The starting design is a 64-residue, three-helix minibinder against a histidine phosphatase family protein from Actinomycetes.

Starting design: QRREEEREMYRRFYQERFPQLSGEEIERVYTRVVANLPGPEDPDYDPDEAEAMIDRALAKAAQQ

Target: MTALHIDLARVHDMLDDEGSDPTEFRVLVDRLWPRGVKKERLQHDDWDQDAAPSSDLRTAFHSGELDFEEFAGHYRRELDDSGAAQALRRRAIDAGATRLVLLFAAKDTEHTHAQVLRDAVAEAEAGD

Predicted starting complex, target first:
């Protein structure tokens, strides 16, 4: 029922950004905590490892075995099978958020799993 | 400093992926690869690339 605006933000750009908007819900969506980032430097409301791609899938993508489109298809299947996008949406809504910020560590902002997850969360909202 | 919790998380992660390697070998390779990589304040920081480099190095170690 409540609309949820979904944004992506690279961890590098969010260090020491304390955030002041009480309707913003920041979630780290990487499986592993970003190397070298002290927890106090990255303001986040949740760390959702279950929403991240599996280790095998990440390895296949980074080795070049899969291109991004192939990776995205497999990752979407993982999300559909687990219900992680729906669960993430529910947590943001239950926290009172109108804006969900997906934090991700990768440098490549055009080919990142966070884009796939954003679309999956948006579809979960629309399905209501 | 107090980076042991982070290093333990990564060691456990790679131990699961390379069960044939000892924890000491995993830690040695990890430390060597990350020693010269950009930190999170550097715009070239890329933990995905770091993971790929560590995977390649561990895979090579596992072949021995």
């Amino acid at each position: 029922m409540t609309a949820l605006h979904i944004d992506l933000a690279r961890v590098h750009d969010m260090l020491d950004d304390e955030g002041s908007d009480p309707t913003e819900f920041r979630v780290l969506v990487d499986r592993l905590w970003p190397r070298g980032v002290k927890k106090e430097r990255l303001q986040h409301d949740d760390w959702d490892q279950d929403a991240a791609p599996s280790s095998d899938l990440r390895t296949a993508f980074h080795s070049g075995e899969l291109d991004f489109e192939e990776f995205a298809g497999h990752y979407r299947r993982e999300l559909d099978d687990s219900g992680a996008a729906q669960a993430l949406r529910r947590r943001a809504i239950d926290a009172g958020a109108t804006r969900l910020v997906l934090l991700f560590a990768a440098k490549d902002t055009e080919h990142t799993h966070a884009q796939v997850l954003r679309d999956a969360v948006a579809e979960a909202e629309a399905g209501d | 400093q107090r980076r042991e919790e982070e290093r333990e998380m990564y060691r456990r992660f790679y131990q699961e992926r390379f069960p044939q390697l000892s924890g000491e070998e995993i830690e040695r390779v990890y430390t060597r690869v990350v020693a010269n990589l950009p930190g999170p304040e550097d715009p070239d920081y890329d933990p995905d690339e770091a993971e790929a480099m560590i995977d390649r190095a561990l895979a090579k170690a596992a072949q021995q």

Every structure here is predicted, and every verdict on binding is computed from those models, not measured.

The binder's first helix lies along the target loop from Leu32 to Gly36 and reaches target Thr59. Its second helix and the long loop that follows gather around target Arg35, and that loop also meets target Arg10, His12, Arg41 and Lys107. The third helix presents acidic side chains to target Arg58.

All replacements are in the binder. Each mutant is made from, and compared with, the best design so far, called the template.

## Mutant 1: positions 10 and 17

This mutant changes tyrosine 10 to phenylalanine and arginine 17 to methionine, both in the first helix. Tyr10 hydrogen-bonds to the backbone of target Trp33 and Arg35, and Arg17 to target Thr59. Computed binding goes down sharply, leaving no reliable placement for the binder. Both replacements remove hydrogen-bonding groups, so either could be responsible.

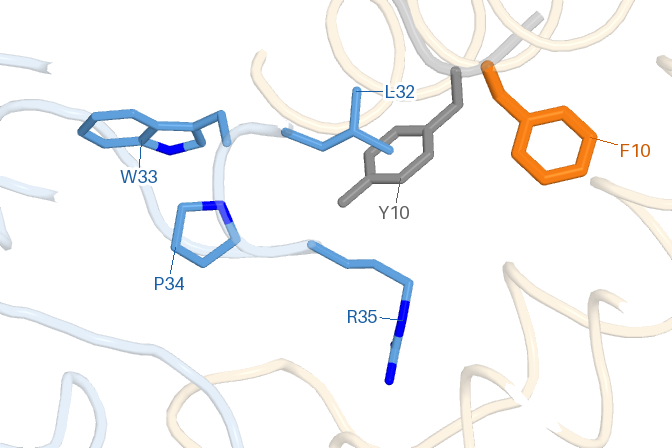
Tyrosine 10 to phenylalanine, overlaid on the template's pose near target Trp33 and Arg35, with the old side chain gray, the new one orange and target residues blue. Dashes in these pictures mark polar contacts in a single prediction; the text follows the consensus of the predictions, so the two can differ.

## Mutant 2: positions 9 and 40

Methionine 9 to lysine comes with proline 40 to leucine. Met9 rests against target Leu32, Trp33 and Trp47, while Pro40, in the loop, lies on target Gly36 and Val37. The mutant scores far below the template and cannot be docked with confidence. A charge on a hydrophobic patch or a loosened loop might explain it.

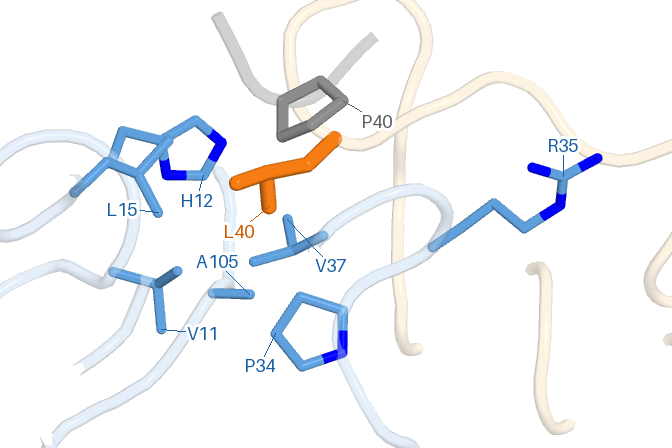
Proline 40 to leucine, near target His12, Arg35 and Val37.

## Mutant 3: positions 6 and 51

The replacements are glutamate 6 to aspartate and glutamate 51 to glutamine. Glu6 touches target Arg35 and hydrogen-bonds to the Gly36 backbone; Glu51 forms a salt bridge with target Arg58. Computed binding holds steady, and the template stays. The shorter Asp6 only grazes the target, while Gln51 holds Arg58 through a hydrogen bond, suggesting that neither glutamate is essential.

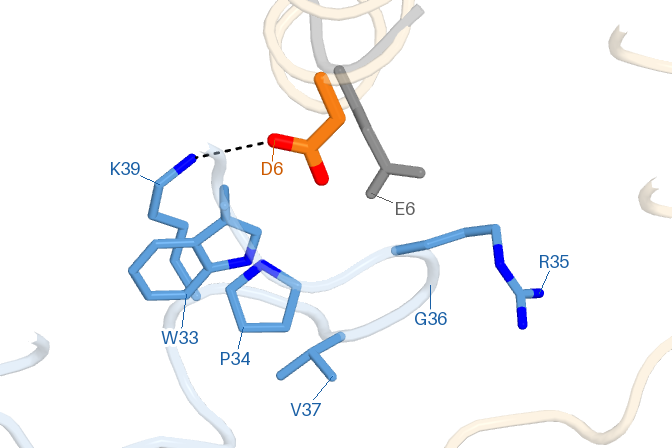
Glutamate 6 to aspartate, beside target Trp33, Arg35 and Gly36.

## Mutant 4: positions 42 and 63

Here aspartate 42 goes to serine and glutamine 63 to alanine. Asp42, in the loop, just brushes target His12, and Gln63, near the chain's end, has no lasting contact. The modelled interface deteriorates badly, and the pose becomes uncertain. The contacts do not explain this, though Asp42 might help shape the loop.

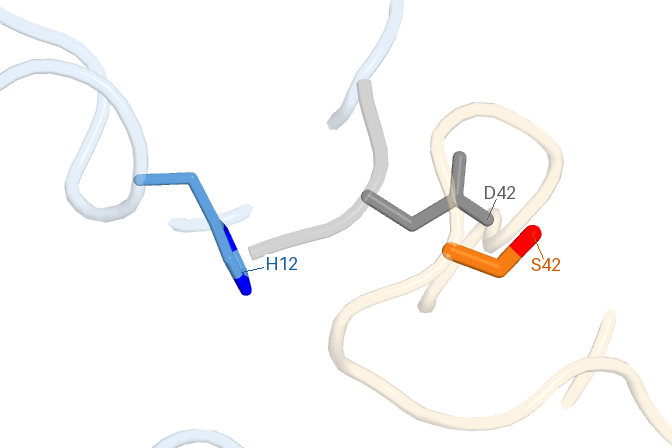
Aspartate 42 to serine, next to target His12.

## Mutant 5: positions 17 and 41

Arginine 17 to asparagine is paired with glutamate 41 to aspartate. Arg17 bonds to target Thr59, and the loop's Glu41 makes a salt bridge with target Arg41. The pair is predicted to weaken binding greatly, with no dependable pose. Both new side chains are shorter and may fail to reach their partners.

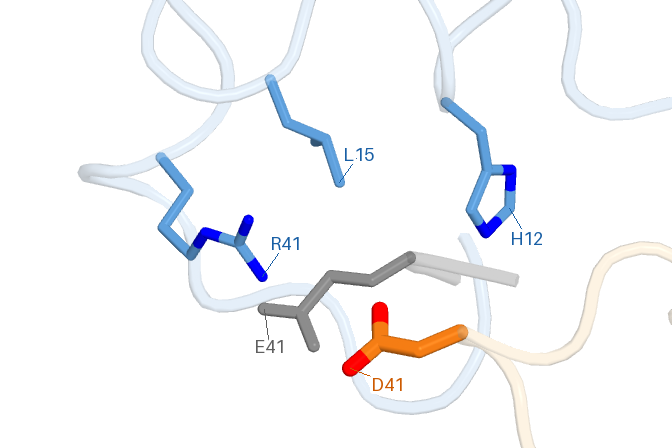
Glutamate 41 to aspartate, with target His12, Leu15 and Arg41.

## Mutant 6: position 12

The sole replacement is arginine 12 to alanine, at a first-helix position without a persistent target contact. The mutant scores about level with the template and is not kept. Ala12 makes no regular contact either, so this side chain probably matters little to the interface.

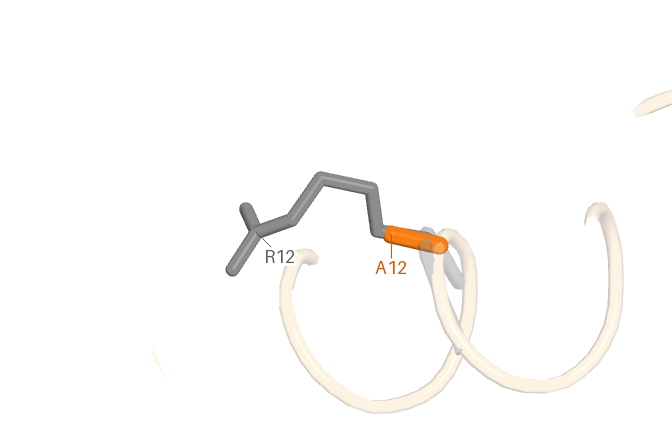
Arginine 12 to alanine, with no target residue near enough to draw.

## Mutant 7: positions 34 and 44

This one takes valine 34 to methionine and aspartate 44 to asparagine. Val34, on the second helix, leans on target Arg35, and Asp44, in the loop, pairs with target Lys107. Computed binding drops steeply, and no convincing complex emerges. Crowding at Arg35 is one possible cause, and a changed charge in the loop is another.

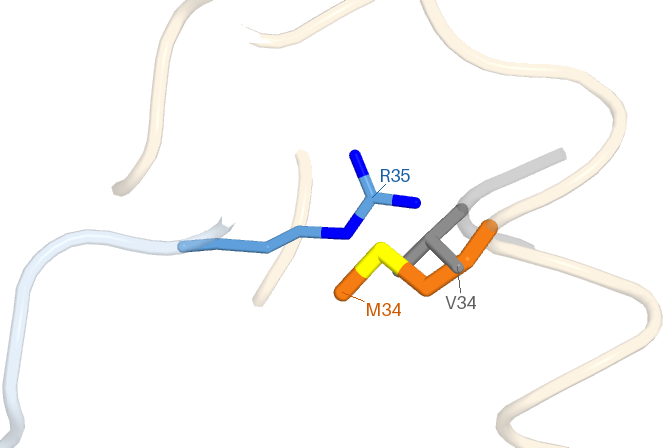
Valine 34 to methionine, beside target Arg35.

## Mutant 8: positions 10 and 61

Tyrosine 10 to lysine arrives with alanine 61 to arginine. Besides bonding to the target backbone, Tyr10 lies against target Leu32 and Arg35; Ala61 is off the interface. In silico the result is roughly a tie, so the template is unchanged. Lys10 keeps the contact with target Leu32 and the bond to the Trp33 backbone, although binder Met9 slips off both residues. Donating a hydrogen bond may matter more here than having a ring, which would also fit mutant 1.

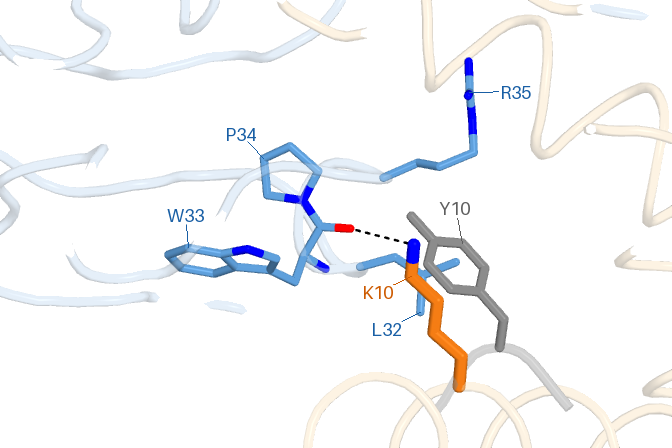
Tyrosine 10 to lysine, along target Leu32 to Arg35.

## Mutant 9: positions 17 and 42

Next come arginine 17 to aspartate and aspartate 42 to leucine. The former residue bonds to target Thr59, and the latter skims target His12. This mutant heavily underperforms in silico, with its position on the target unresolved. Charge reversal near target Asp56 could be costly, as could disturbing the loop.

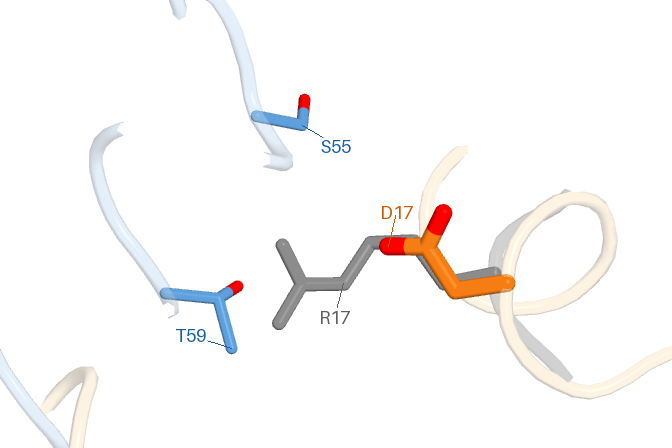
Arginine 17 to aspartate, overlaid on the template's pose near target Ser55 and Thr59.

## Mutant 10: positions 41 and 45

Both replacements are in the loop: glutamate 41 to leucine and tyrosine 45 to methionine. Glu41 pairs with target Arg41, while Tyr45 lies against target Arg35 and hydrogen-bonds to its backbone. The modelled interface deteriorates severely, and no trustworthy pose remains. Neither new side chain can reproduce those polar interactions, a plausible reason for the loss.

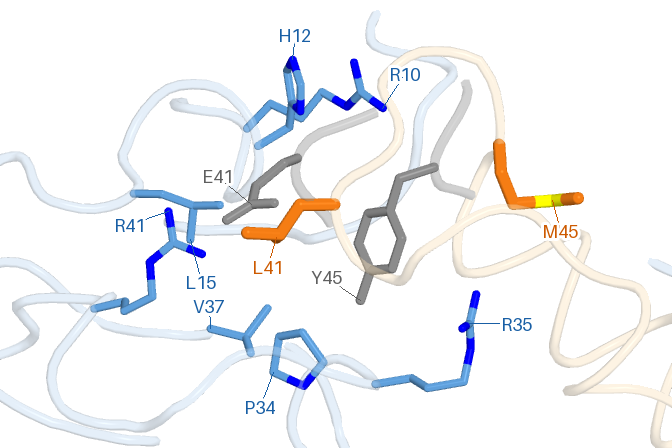
Tyrosine 45 to methionine and glutamate 41 to leucine, overlaid on the template's pose near target Arg10, Arg35 and Arg41.

## Mutant 11: positions 13 and 17

Phenylalanine 13 to leucine joins arginine 17 to asparagine, one helical turn away. Phe13 covers target Leu32 and Ser55, and Arg17 bonds to target Thr59. Computed binding falls a long way, and the binder has no settled placement. Shortening both side chains may leave this end of the helix poorly anchored.

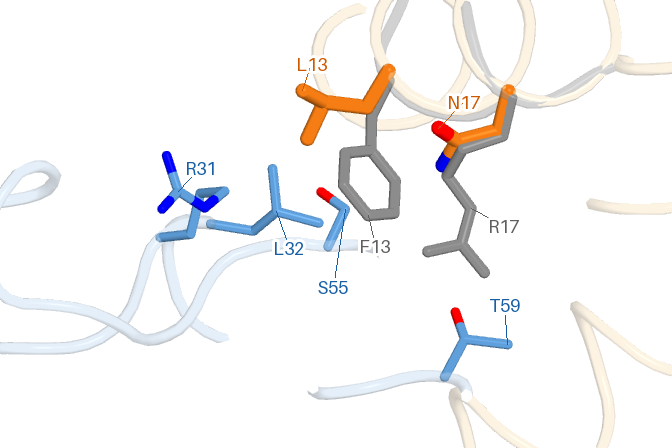
Phenylalanine 13 to leucine and arginine 17 to asparagine, overlaid on the template's pose near target Leu32, Ser55 and Thr59.

## Mutant 12: position 45

Tyrosine 45 to glutamate is tested alone. The tyrosine side chain engages target Arg35, and its backbone bonds to target Arg10. The replacement is predicted to weaken binding. Glu45 keeps the Arg10 bond and forms a salt bridge with Arg35, but binder Pro40 loses touch with target Val37. A charge pair apparently cannot replace the ring's packing and the hydroxyl's bond to the target backbone.

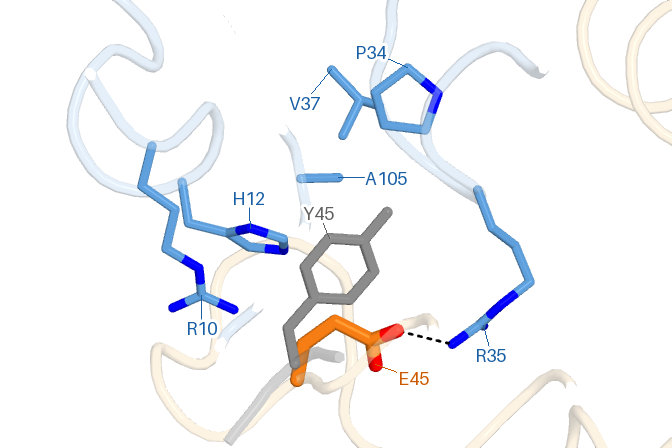
Tyrosine 45 to glutamate, among target Arg10, His12 and Arg35.

## Mutant 13: positions 9 and 13

This mutant combines methionine 9 to glutamate with phenylalanine 13 to leucine. Both original residues touch target Leu32, and Met9 also meets target Trp33 and Trp47. It scores below the template. Glu9 only brushes Trp47, Leu13 keeps Leu32 but loses target Ser55, and binder Tyr10 and Leu37 stop resting on target Arg35. Thinner coverage of the hydrophobic patch is the likely cost.

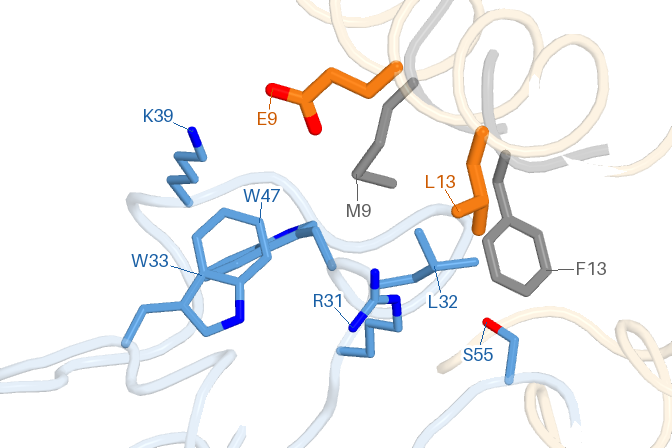
Methionine 9 to glutamate and phenylalanine 13 to leucine, facing target Leu32, Trp33, Trp47 and Ser55.

## Mutant 14: positions 43 and 55

Proline 43 goes to arginine and aspartate 55 to leucine. Pro43 sits on target His12 and bonds through its backbone to target Arg10; Asp55, on the third helix, grazes target Thr59. Predicted binding is essentially unchanged, so the starting design remains the template. Arg43 keeps the backbone bond and pairs with target Asp13, and Leu55 settles on target Thr59 and His62. Losses elsewhere, including the salt bridge from binder Asp44 to target Lys107, may cancel these gains.

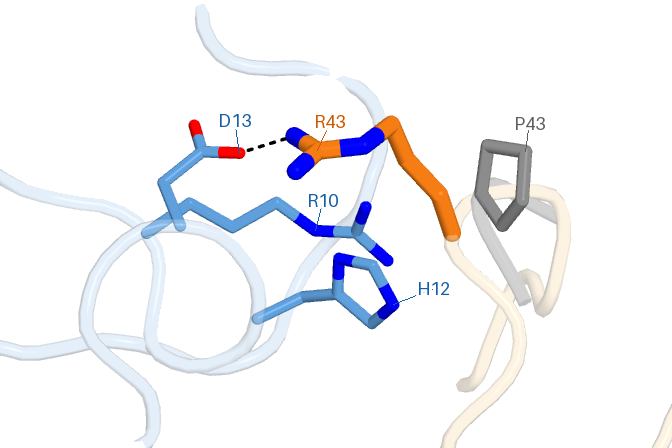
Proline 43 to arginine, near target Arg10, His12 and Asp13.

## Mutant 15: positions 17 and 40

Arginine 17 to asparagine now accompanies proline 40 to leucine. Arg17 bonds to target Thr59, while Pro40 touches target Gly36 and Val37 and bonds through its backbone to target His12. Computed binding goes down drastically, without a credible pose. Both replacements have appeared in other poor performers, but never alone, so the blame cannot be divided.

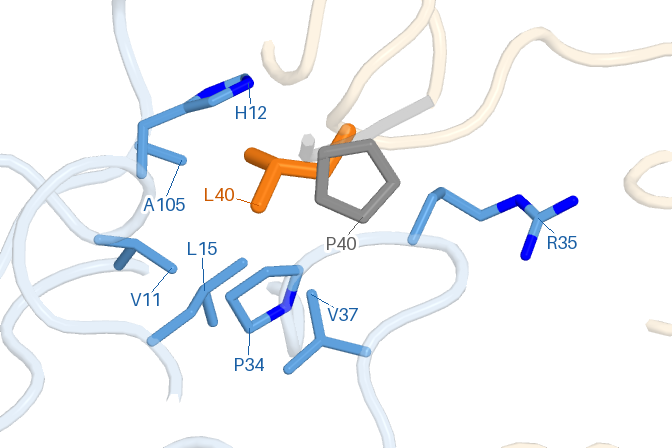
Proline 40 to leucine, with target His12, Pro34 and Val37.

## Mutant 16: positions 9 and 48

The replacements are methionine 9 to glutamine and aspartate 48 to glutamate. Met9 lies on target Leu32, Trp33 and Trp47; Asp48, on the third helix, pairs with target Arg58 and touches His62 and Ala106. The modelled interface improves, and this mutant becomes the template.

Gln9 still covers target Leu32 and Trp33 and adds a hydrogen bond to the Trp33 backbone. Glu48 keeps the salt bridge and lies against Arg58, though it approaches the like charge of target Asp30. The new backbone bond is a plausible source of the gain, but either replacement could contribute.

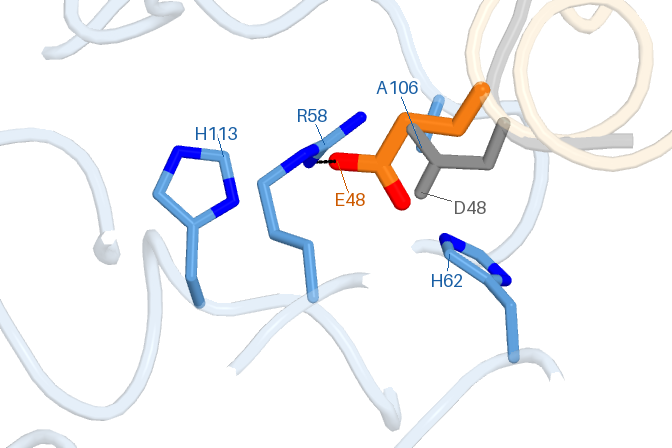
Aspartate 48 to glutamate, near target Arg58, His62 and Ala106.

## Mutant 17: positions 3 and 13

Arginine 3 to tyrosine is combined with phenylalanine 13 to histidine. Arg3, near the amino terminus, has no stable contact, and Phe13 touches target Leu32. The mutant outperforms the template in silico and takes its place. Tyr3 nestles against target Trp33, Lys39 and Trp47 and hydrogen-bonds to target His44, while His13 retains the Leu32 contact. Binder Arg2 also engages target Asp46 and Trp47. The wider footprint probably helps, although neither replacement is tested separately.

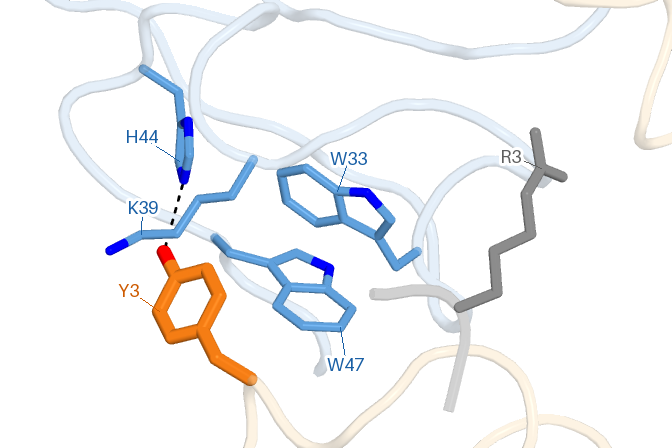
Arginine 3 to tyrosine, with the old binder overlaid on the new pose near target Trp33, Lys39, His44 and Trp47.

## Mutant 18: positions 9 and 44

Here glutamine 9 goes to tryptophan and aspartate 44 to glutamate. Gln9 contacts target Leu32 and Trp33, and Asp44 pairs with target Lys107. This combination scores far below the template. Glu44 preserves the salt bridge, but Trp9 loses the backbone bond and merely skims target Trp33 and Trp47. Binder Arg2 also loses its bonds to target Asp46 and Trp47. That suggests a poor fit for the bulky ring, without clearing Glu44.

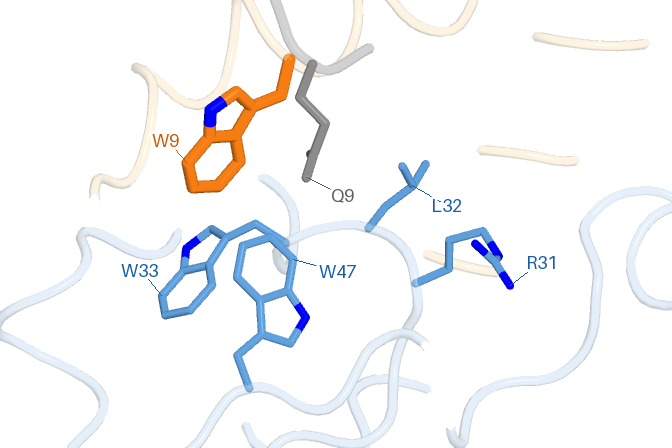
Glutamine 9 to tryptophan, facing target Leu32, Trp33 and Trp47.

## Mutant 19: position 47

Proline 47 to glutamine is a single replacement at the start of the third helix, where the proline touches target Ala105. Computed binding goes up, and the replacement is kept. Gln47 lies against target Arg35 and hydrogen-bonds to it, and also makes a backbone-to-backbone bond with Ala105. Proline has no backbone amide hydrogen to donate, so the gain may come from the main chain as well as the side chain.

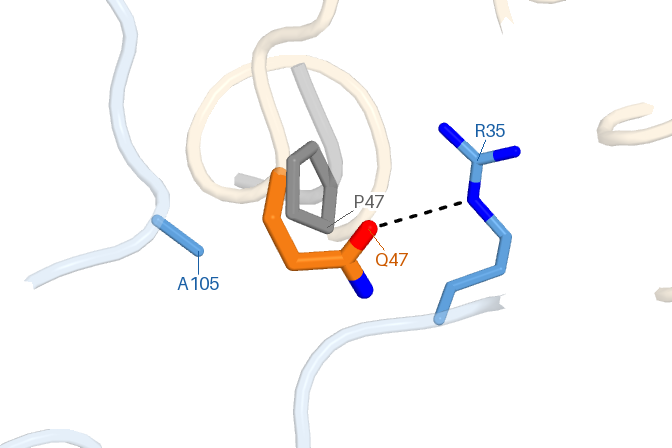
Proline 47 to glutamine, with target Arg35 and Ala105.

## What the predictions favor

Mutant 19 is the best design overall, with predicted binding far above that of the start. It carries arginine 3 to tyrosine, methionine 9 to glutamine, phenylalanine 13 to histidine, proline 47 to glutamine and aspartate 48 to glutamate.

Final design: QRYEEEREQYRRHYQERFPQLSGEEIERVYTRVVANLPGPEDPDYDQEEAEAMIDRALAKAAQQ

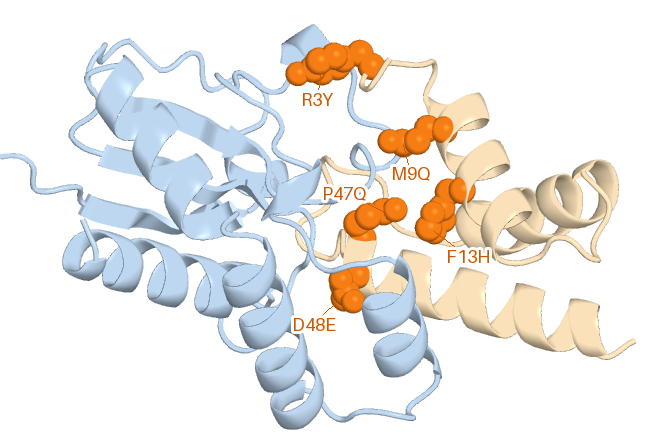
The final complex, with the target pale blue, the binder pale orange and side chains that differ from the start as orange spheres.

Around target Leu32, Trp33 and Trp47, the predictions favor side chains that both pack and hydrogen-bond: tyrosine at binder position 3, a slim, neutral glutamine at 9, and a donor such as tyrosine or lysine at 10. Binder Arg2 and a ring at 13 flank this patch. Target Arg35 is best surrounded by binder Val34, Tyr45 and Gln47, with single replacements giving the clearest evidence for the latter two. Target Arg58 suits an acid at binder position 48 and an acid or amide at 51.

The models argue against a charged or very bulky residue at 9, and against trading Tyr45 for a salt bridge. They also favor keeping binder Arg17 and the loop's Pro40, Glu41, Asp42 and Asp44. Every mutant altering one of these is predicted to bind far more weakly, though each carries a second replacement that may share the blame.